Antibody substitutions against a DUF4926 domain protein

A glutamate on one strand of the target, a DUF4926 domain-containing protein from Pseudomonadota, accepts hydrogen bonds from three consecutive backbone positions of the starting antibody Fv. All structures and binding effects here are computed, not measured.

Target: MIYKQYSVVKLKKLNRDFCKEDSIFGDSLPKVGDEAAIVEVYTEPTIGYELECVSENGDTSWLVTFSPEDAVFEVVYEST

Starting Fv: VH: EVQLVESGGGLVQPGGSLRLSCAASGFTVGHYIMSWVRQAPGKGLEWVATIMAVGGSTYYLDSVKGRFTISRDSSKNTLYLQMNSLRAEDTAVYYCAPFSERGFAYWGQGTLVTVSS VL: DIQMTQSPSSLSASVGDRVTITCKASQNIYDRLAWYQQKPGKAPKTLIYLASYLKTGVPSRFSGSGSGTDFTLTISSLQPEDFATYFCLQYRNSFLTFGQGTKVEIK

In silico complex, binder last:
Amino acid sequence: MIYKQYSVVKLKKLNRDFCKEDSIFGDSLPKVGDEAAIVEVYTEPTIGYELECVSENGDTSWLVTFSPEDAVFEVVYEST
Amino acid sequence: EVQLVESGGGLVQPGGSLRLSCAASGFTVGHYIMSWVRQAPGKGLEWVATIMAVGGSTYYLDSVKGRFTISRDSSKNTLYLQMNSLRAEDTAVYYCAPFSERGFAYWGQGTLVTVSS
Amino acid sequence: DIQMTQSPSSLSASVGDRVTITCKASQNIYDRLAWYQQKPGKAPKTLIYLASYLKTGVPSRFSGSGSGTDFTLTISSLQPEDFATYFCLQYRNSFLTFGQGTKVEIK
Repeated sequence: MIYKQYSVVKLKKLNRDFCKEDSIFGDSLPKVGDEAAIVEVYTEPTIGYELECVSENGDTSWLVTFSPEDAVFEVVYEST
Repeated sequence: EVQLVESGGGLVQPGGSLRLSCAASGFTVGHYIMSWVRQAPGKGLEWVATIMAVGGSTYYLDSVKGRFTISRDSSKNTLYLQMNSLRAEDTAVYYCAPFSERGFAYWGQGTLVTVSS
Repeated sequence: DIQMTQSPSSLSASVGDRVTITCKASQNIYDRLAWYQQKPGKAPKTLIYLASYLKTGVPSRFSGSGSGTDFTLTISSLQPEDFATYFCLQYRNSFLTFGQGTKVEIK
């Protein structure tokens, strides 16, 4: 299943460790409970979701590309 | 098809101001991380500013911080660069481009800014 | 701030030559490196992203290699349309840096 660009997902479970080198922007790492928008969907060479998570004041917390296997996602908002 | 059209360049004196526009079609500006990149005549490429897609955080080249402001207007599908206190070293062609972990995939044709007495 | 040192600044080559351009980062940028081609009067166009991935539609004579601090763009057999200026870009963090460029000229 491929999620649509600009859908919002919640991270229900993380299936790998994340490091600072995984994120281009922001000072935080992905954690369970984070909600993030899909800002880019890659379909080659493999499926990838570039996720942007923001803090409550609007600053970018992290920008990380996930494979579908990297986490269990819950769709909070599906883009049309 | 994706198209980016920069405009607003021209000749301006040192200390002056210009606002550059980047009108997009074939994609929604507010959905992408957007950047301005410049190139002085006969010189290399230099990143200038970035605005994040979701939160709208902004990042600037040190030499333009406090003088330039990147912004966007979703209703017009347009990215802006407000340039104040312009200096001779700001003379360049200015490109807009969306950014991702795959770098800059598309570029406009650029708009020339000339800062001279 | 991450500095990118690109070499050579220019080179002369003949059609059919193997061309190698290097970029060196002042600190570890992992694989966060892209290569661009620019012809006079034109906007840059992407060749390589994530150090080694060829953008769709780019001829297979272009290849990228390296990780960490040392990166290479190779053109295996130079064609007439490849005479251009080439730039690397590091995008490891929110402050992006291009190499100064390599002009590839006809010999």

Numbering runs sequentially along each chain. Antibody residues are marked VH or VL, and all others belong to the target. That glutamate is Glu52, held by CDR-H2. Nearby, CDR-H1 meets Tyr6, CDR-H3 lies against Tyr42, and VL reaches the stretch from Lys20 to Phe25. The starting Fv is the first lead.

Is the predicted effect of VH G55S on affinity positive, negative or null? Positive. In CDR-H2, VH Gly55 offers only a backbone hydrogen bond to Glu52. Serine keeps it, adds bonds to Glu52 and Thr60, and packs against Val54 and Asp59, while VH Ser57 gains a bond to Asp59. A small hydroxyl donor plausibly suits this acidic patch. The variant becomes the current lead.

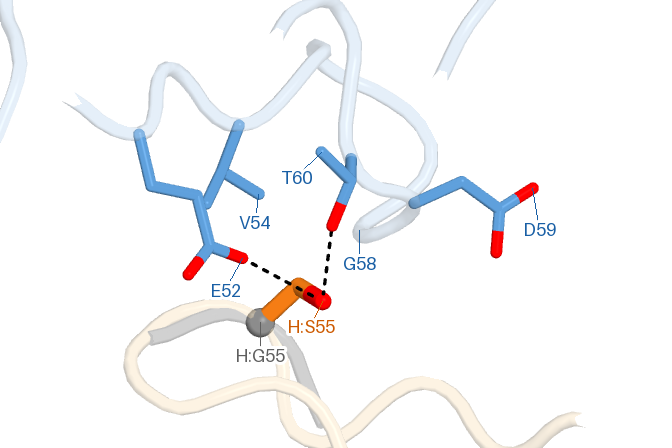
VH G55S beside Glu52, Asp59 and Thr60, with the old side chain gray, the new one orange and target residues blue. Each close-up shows one of several predicted models, with close polar atoms joined by dashes; a bond that most other predictions lack is treated as absent in the text.

Does the VH H31R variant outperform the current lead in predicted binding? No, they perform alike. Histidine and arginine both pack on Tyr6 from CDR-H1. Arginine adds a hydrogen bond to Ser79, but VL Arg32 loses its packing on Ile24, and the changes may offset each other. VH His31 stays.

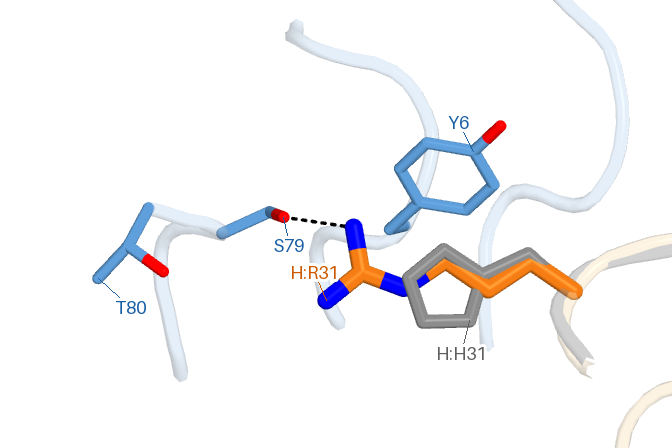
VH H31R with Tyr6 and Ser79.

If VH Y32T were the only difference from the current lead, would predicted binding remain the same? No, it would increase. VH Tyr32 hydrogen-bonds to Gln5 and Tyr6 and packs on the latter, whereas threonine only grazes Tyr6 and Glu40. However, VH Thr28 now packs on Tyr6 and bonds to it through the backbone, although VH Tyr59 leaves Phe25. Removing the ring may let CDR-H1 settle more favorably. The substitution is carried forward.

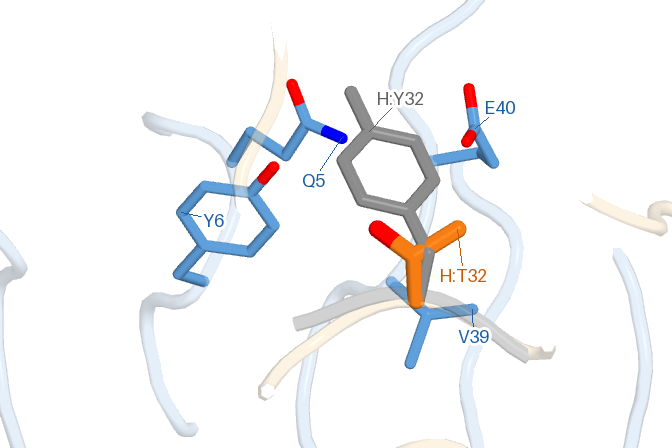
VH Y32T with Gln5, Tyr6 and Glu40.

Is VH R102V predicted to be affinity-enhancing, affinity-reducing or affinity-neutral? Strongly affinity-reducing. VH Arg102, in CDR-H3, packs on Tyr42 and hydrogen-bonds to the Glu44 backbone. Valine keeps the packing but has no side-chain donor. The bonds from VH Ser57 to Asp59 and from VL Arg32 to the Glu21 and Asp22 backbone also vanish, suggesting a wider disturbance. Arginine stays.

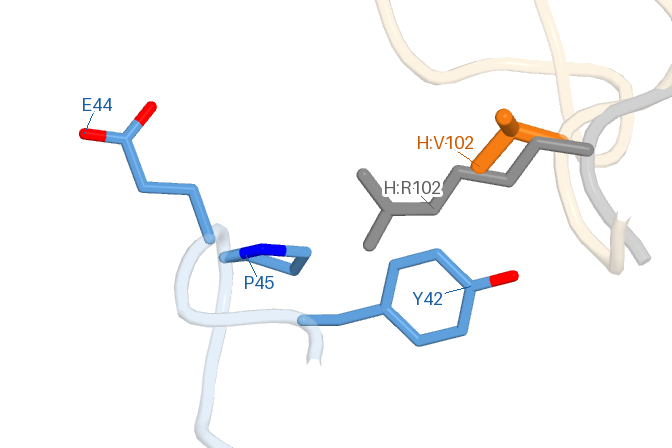
VH R102V with Tyr42 and Glu44.

Does VH R102G compromise modelled recognition of the target? Yes, severely. Glycine gives up the Glu44 bond and scarcely reaches Tyr42. VH Glu101 gains a backbone bond to Tyr42 and VH Tyr59 returns to Phe25, but these apparently cannot replace a long side chain that both packs and donates a hydrogen bond. The current lead stands.

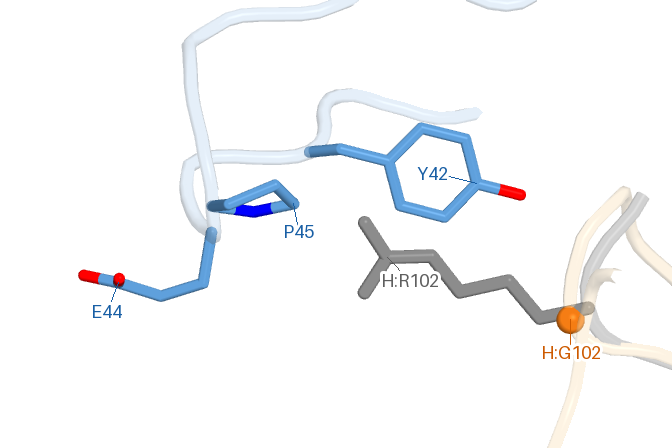
VH R102G with Tyr42 and Glu44.

Would the reversion VH S55G be a predicted gain or loss for binding? Neither one. The serine's bonds to Glu52 and Thr60 go, leaving glycine in faint contact with Glu52, Val54 and Gly58, while VH Ser57 picks up a bond to the Gly58 backbone. That may compensate, and the serine's earlier advantage seems to depend on context, since VH Thr32 is now present. Serine is retained.

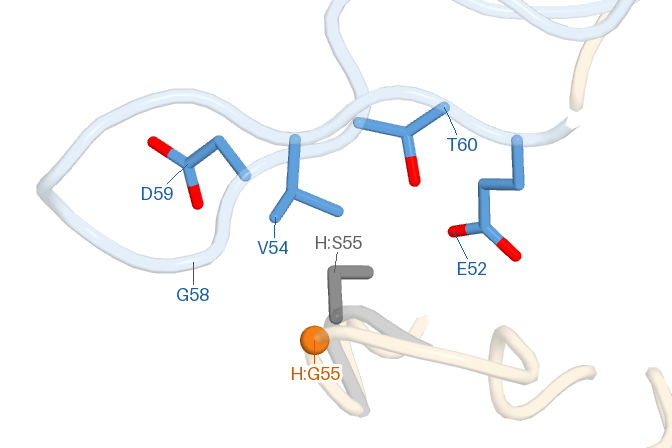
VH S55G with Glu52, Val54, Gly58 and Thr60.

Does VL Y91W have a positive, negative or null effect on computed affinity? Null. Either aromatic ring packs on Ile24 from CDR-L3. With tryptophan, VL Arg92 loses its bonds to the Lys20 and Ser23 backbone, and VH Glu101 trades packing on Thr65 for a bond to that residue's backbone. The larger ring seems to be accommodated without benefit and is not kept.

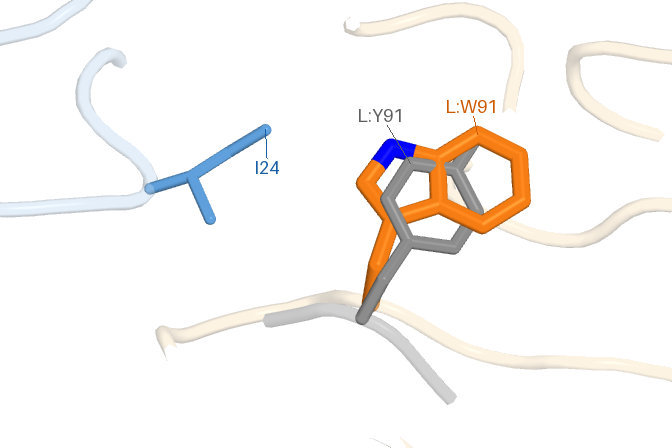
VL Y91W with Ile24.

Is a variant carrying VH I33T and VL R92I expected to outperform the current lead? No, it underperforms. VH Ile33 packs on Leu63, while threonine merely brushes Glu52. VL Arg92 bonds to the Lys20 and Ser23 backbone, while isoleucine only skims Ser23 and Ile24. A hydrophobic contact and a polar one disappear together, so the loss cannot be assigned to either substitution. Both are dropped.

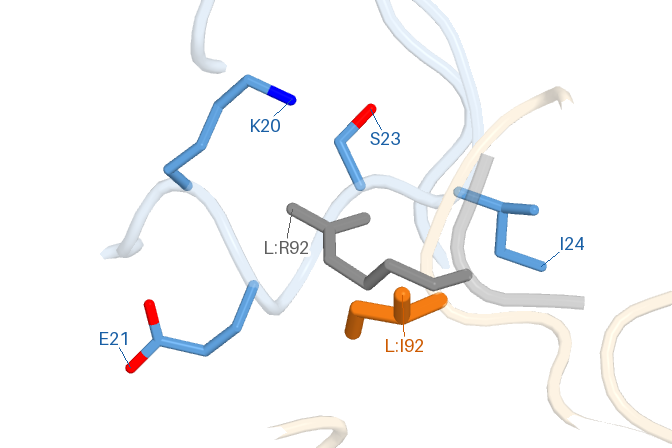
VL R92I with Lys20, Ser23 and Ile24.

With VH S55D as the only change, would modelled binding stay the same? No, it would fall sharply. The model cannot place this variant reliably, so there are no new contacts to read. Serine sits against Glu52 and Asp59, and another carboxylate would probably be repelled there. That would also explain why uncharged glycine is tolerated. VH Ser55 remains.

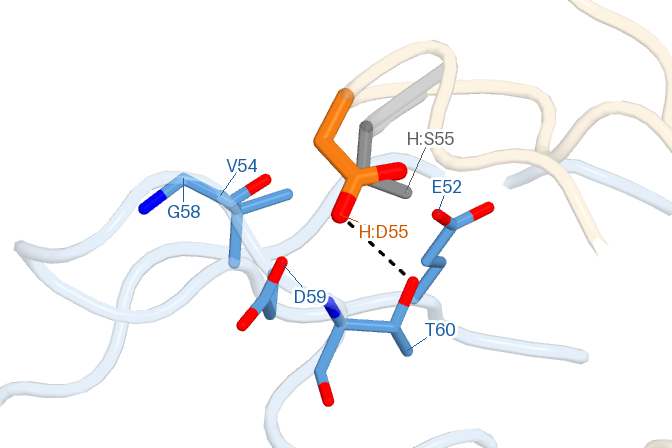
VH S55D with Glu52, Asp59 and Thr60.

Do VH H31R and VL Y91L together enhance predicted affinity, reduce it or leave it unchanged? They enhance it. VH Arg31 packs on Tyr6 as histidine does, and VL Leu91 has less contact with Ile24 than tyrosine. The gains lie elsewhere, with VH Ser55 packing on Thr60, VH Tyr59 on Phe25 and VH Glu101 on Glu50, though VL Arg32 leaves Ile24. The pair may let the Fv seat differently. VH H31R alone was neutral in an earlier lead, but the leucine is never tested alone, so credit stays with the pair. Both enter the current lead.

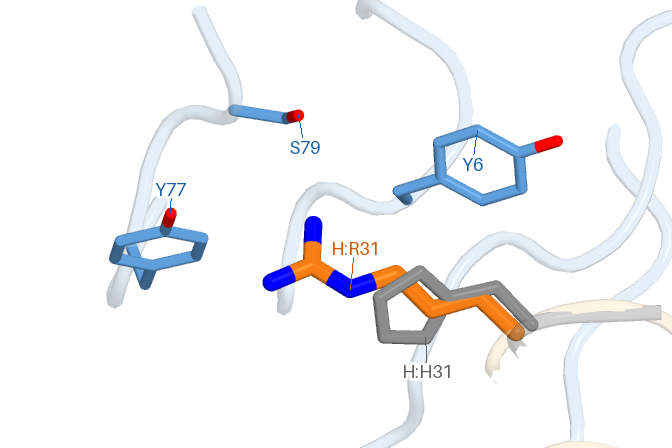
VH H31R with Tyr6, Tyr77 and Ser79.

Does VH I33Y compromise predicted recognition? Yes, badly. Tyrosine keeps the isoleucine's contact with Leu63, adds packing on Val39 and hydrogen-bonds to Glu52. Yet VH Ala53 loses its backbone bond to Glu52, VH Ser57 its bond to Asp59, and VH Phe99 its packing on Ile24. The bulky ring probably intrudes on the way CDR-H2 holds the glutamate. Isoleucine stays.

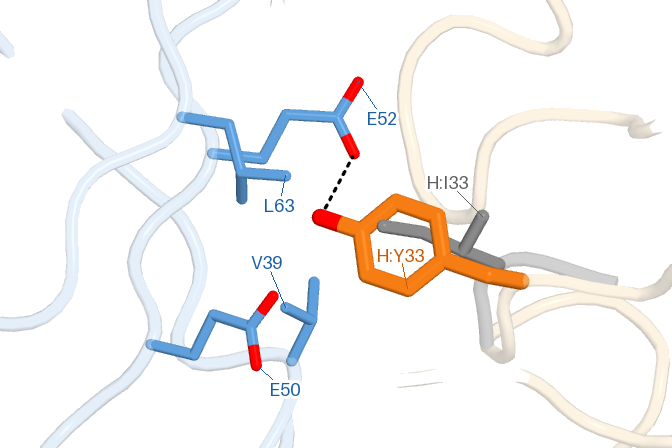
VH I33Y with Val39, Glu52 and Leu63.

Would VH S100F with VL Y30H be a gain or a loss for computed binding? Neither one. In CDR-H3, the serine's bond to Tyr42 gives way to phenylalanine packing on Glu40. In CDR-L1, the tyrosine's packing on Glu21 is lost, and histidine finds no lasting partner. VH Thr50 gains Phe25 and VH Met52 gains Leu63, while VH Thr28 leaves Tyr6 and VH Glu101 leaves Tyr42. The exchanges appear to balance, and neither substitution is adopted.

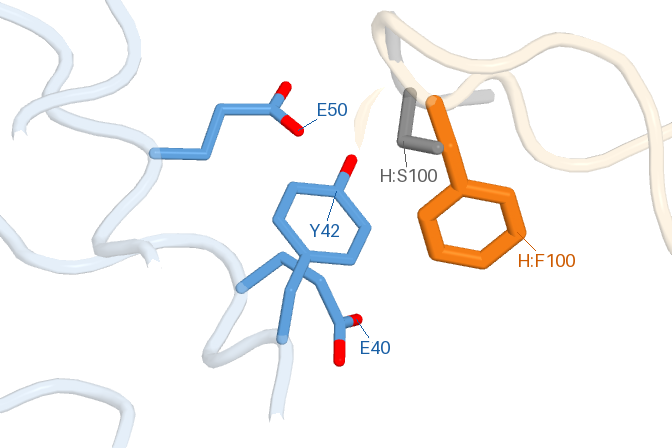
VH S100F with Glu40 and Tyr42.

Is the modelled effect of VH R102W on affinity positive, negative or null? Negative. Tryptophan packs on Tyr42, Glu44 and Pro45 but lacks the arginine's bond to the Glu44 backbone, and VH Thr28 comes away from Tyr6. The penalty is milder than valine or glycine incurred in the previous lead, perhaps because broad packing partly substitutes for arginine's bond and its positive charge near a glutamate. Arginine is kept.

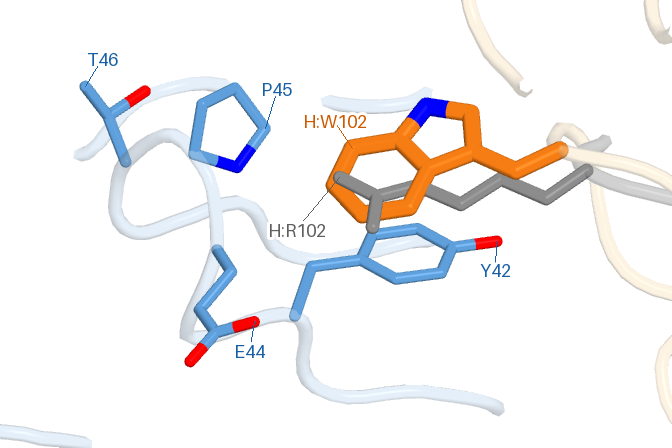
VH R102W with Tyr42, Glu44 and Pro45.

Does the variant with VH R102I and VL Y53Q beat the current lead in predicted binding? No, it falls far short. Isoleucine packs on Tyr42 without bonding to Glu44. In CDR-L2, VL Tyr53 rests on Pro45, while glutamine makes no consistent contact. Both substitutions thus loosen the hold on the same target loop. The result fits the other replacements of VH Arg102, although their separate shares are unknown. Neither is kept.

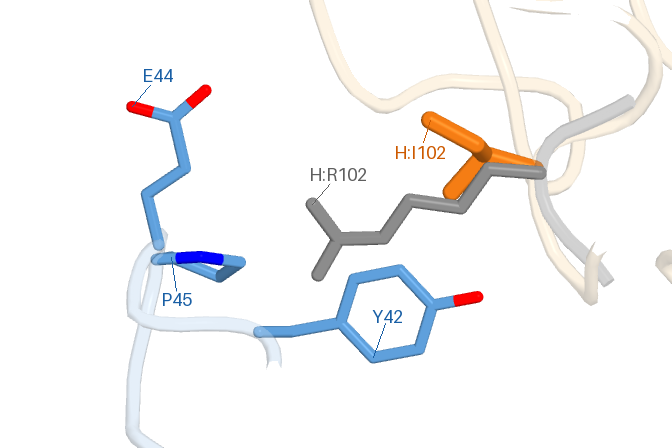
VH R102I with Tyr42, Glu44 and Pro45.

If VH R31T were the sole difference, would expected binding hold steady? No, it would decrease. Threonine still packs on Tyr6, but VH Thr28 loses its hold on that residue and VH Ser57 loses its bond to Asp59. VL Ser94 gains a backbone bond with Ile24. A short, branched side chain may position CDR-H1 less well than arginine or histidine, though the contact at this position does not itself explain the drop. VH Arg31 stays.

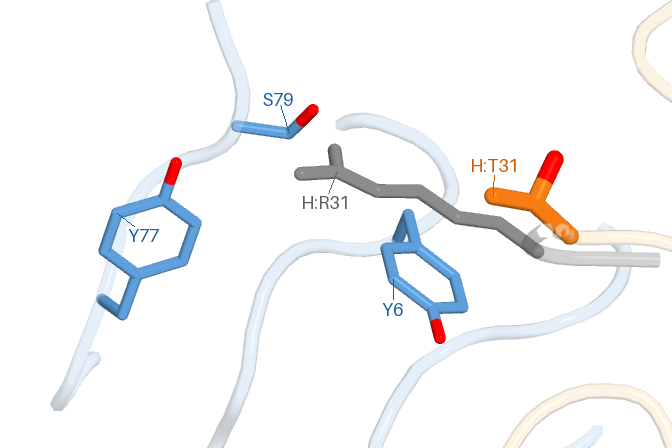
VH R31T with Tyr6, Tyr77 and Ser79.

Is VL T56A affinity-enhancing, affinity-reducing or affinity-neutral in the prediction? Affinity-neutral. The threonine in CDR-L2 hydrogen-bonds to Glu44, which alanine only grazes. That bond seems to contribute little, perhaps because water can replace it. The current lead is unchanged.

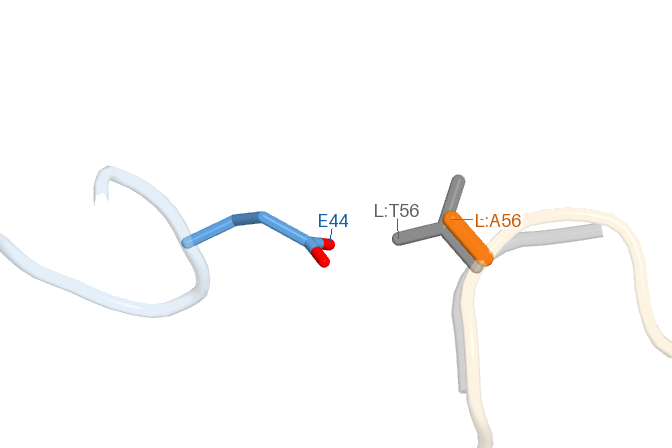
VL T56A with Glu44.

The best design overall carries VH H31R, Y32T and G55S with VL Y91L. It is predicted to bind far better than the starting Fv, and its interface is modelled with confidence.

Final Fv: VH: EVQLVESGGGLVQPGGSLRLSCAASGFTVGRTIMSWVRQAPGKGLEWVATIMAVSGSTYYLDSVKGRFTISRDSSKNTLYLQMNSLRAEDTAVYYCAPFSERGFAYWGQGTLVTVSS VL: DIQMTQSPSSLSASVGDRVTITCKASQNIYDRLAWYQQKPGKAPKTLIYLASYLKTGVPSRFSGSGSGTDFTLTISSLQPEDFATYFCLQLRNSFLTFGQGTKVEIK

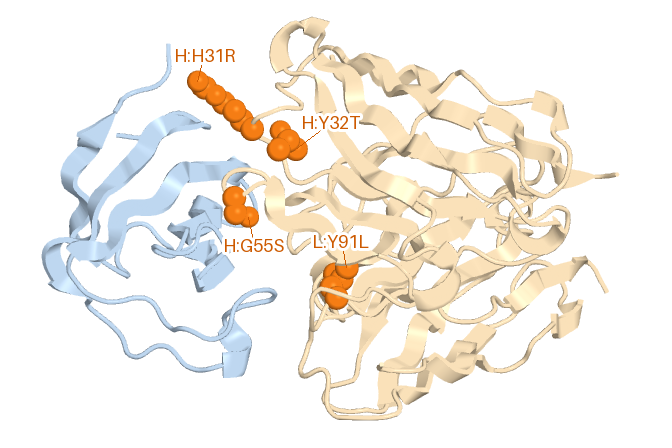
The whole final complex, with the target pale blue, the Fv pale orange and side chains that differ from the start as orange spheres.

What does this target want from a binder? The predictions favor arginine at VH 102, packing on Tyr42 and bonding to the Glu44 backbone. They favor a CDR-H2 backbone that holds Glu52, with a small, uncharged residue at VH 55, and a moderately sized hydrophobe such as isoleucine at VH 33 against Leu63. Near Tyr6, threonine is preferred to tyrosine at VH 32, and arginine at VH 31 does best in the company of leucine at VL 91. VH Met52, Tyr59 and Phe99 cover Phe25, and VL Arg32 and Arg92 bond to the backbone from Lys20 to Ser23, though none is tested alone. The hydroxyl at VL 56 appears dispensable.

The predictions argue against a negative charge at VH 55, tyrosine at VH 33, threonine at VH 31 and any of the tested replacements at VH 102. They also caution that extra contacts at one residue can cost more valuable ones across the interface.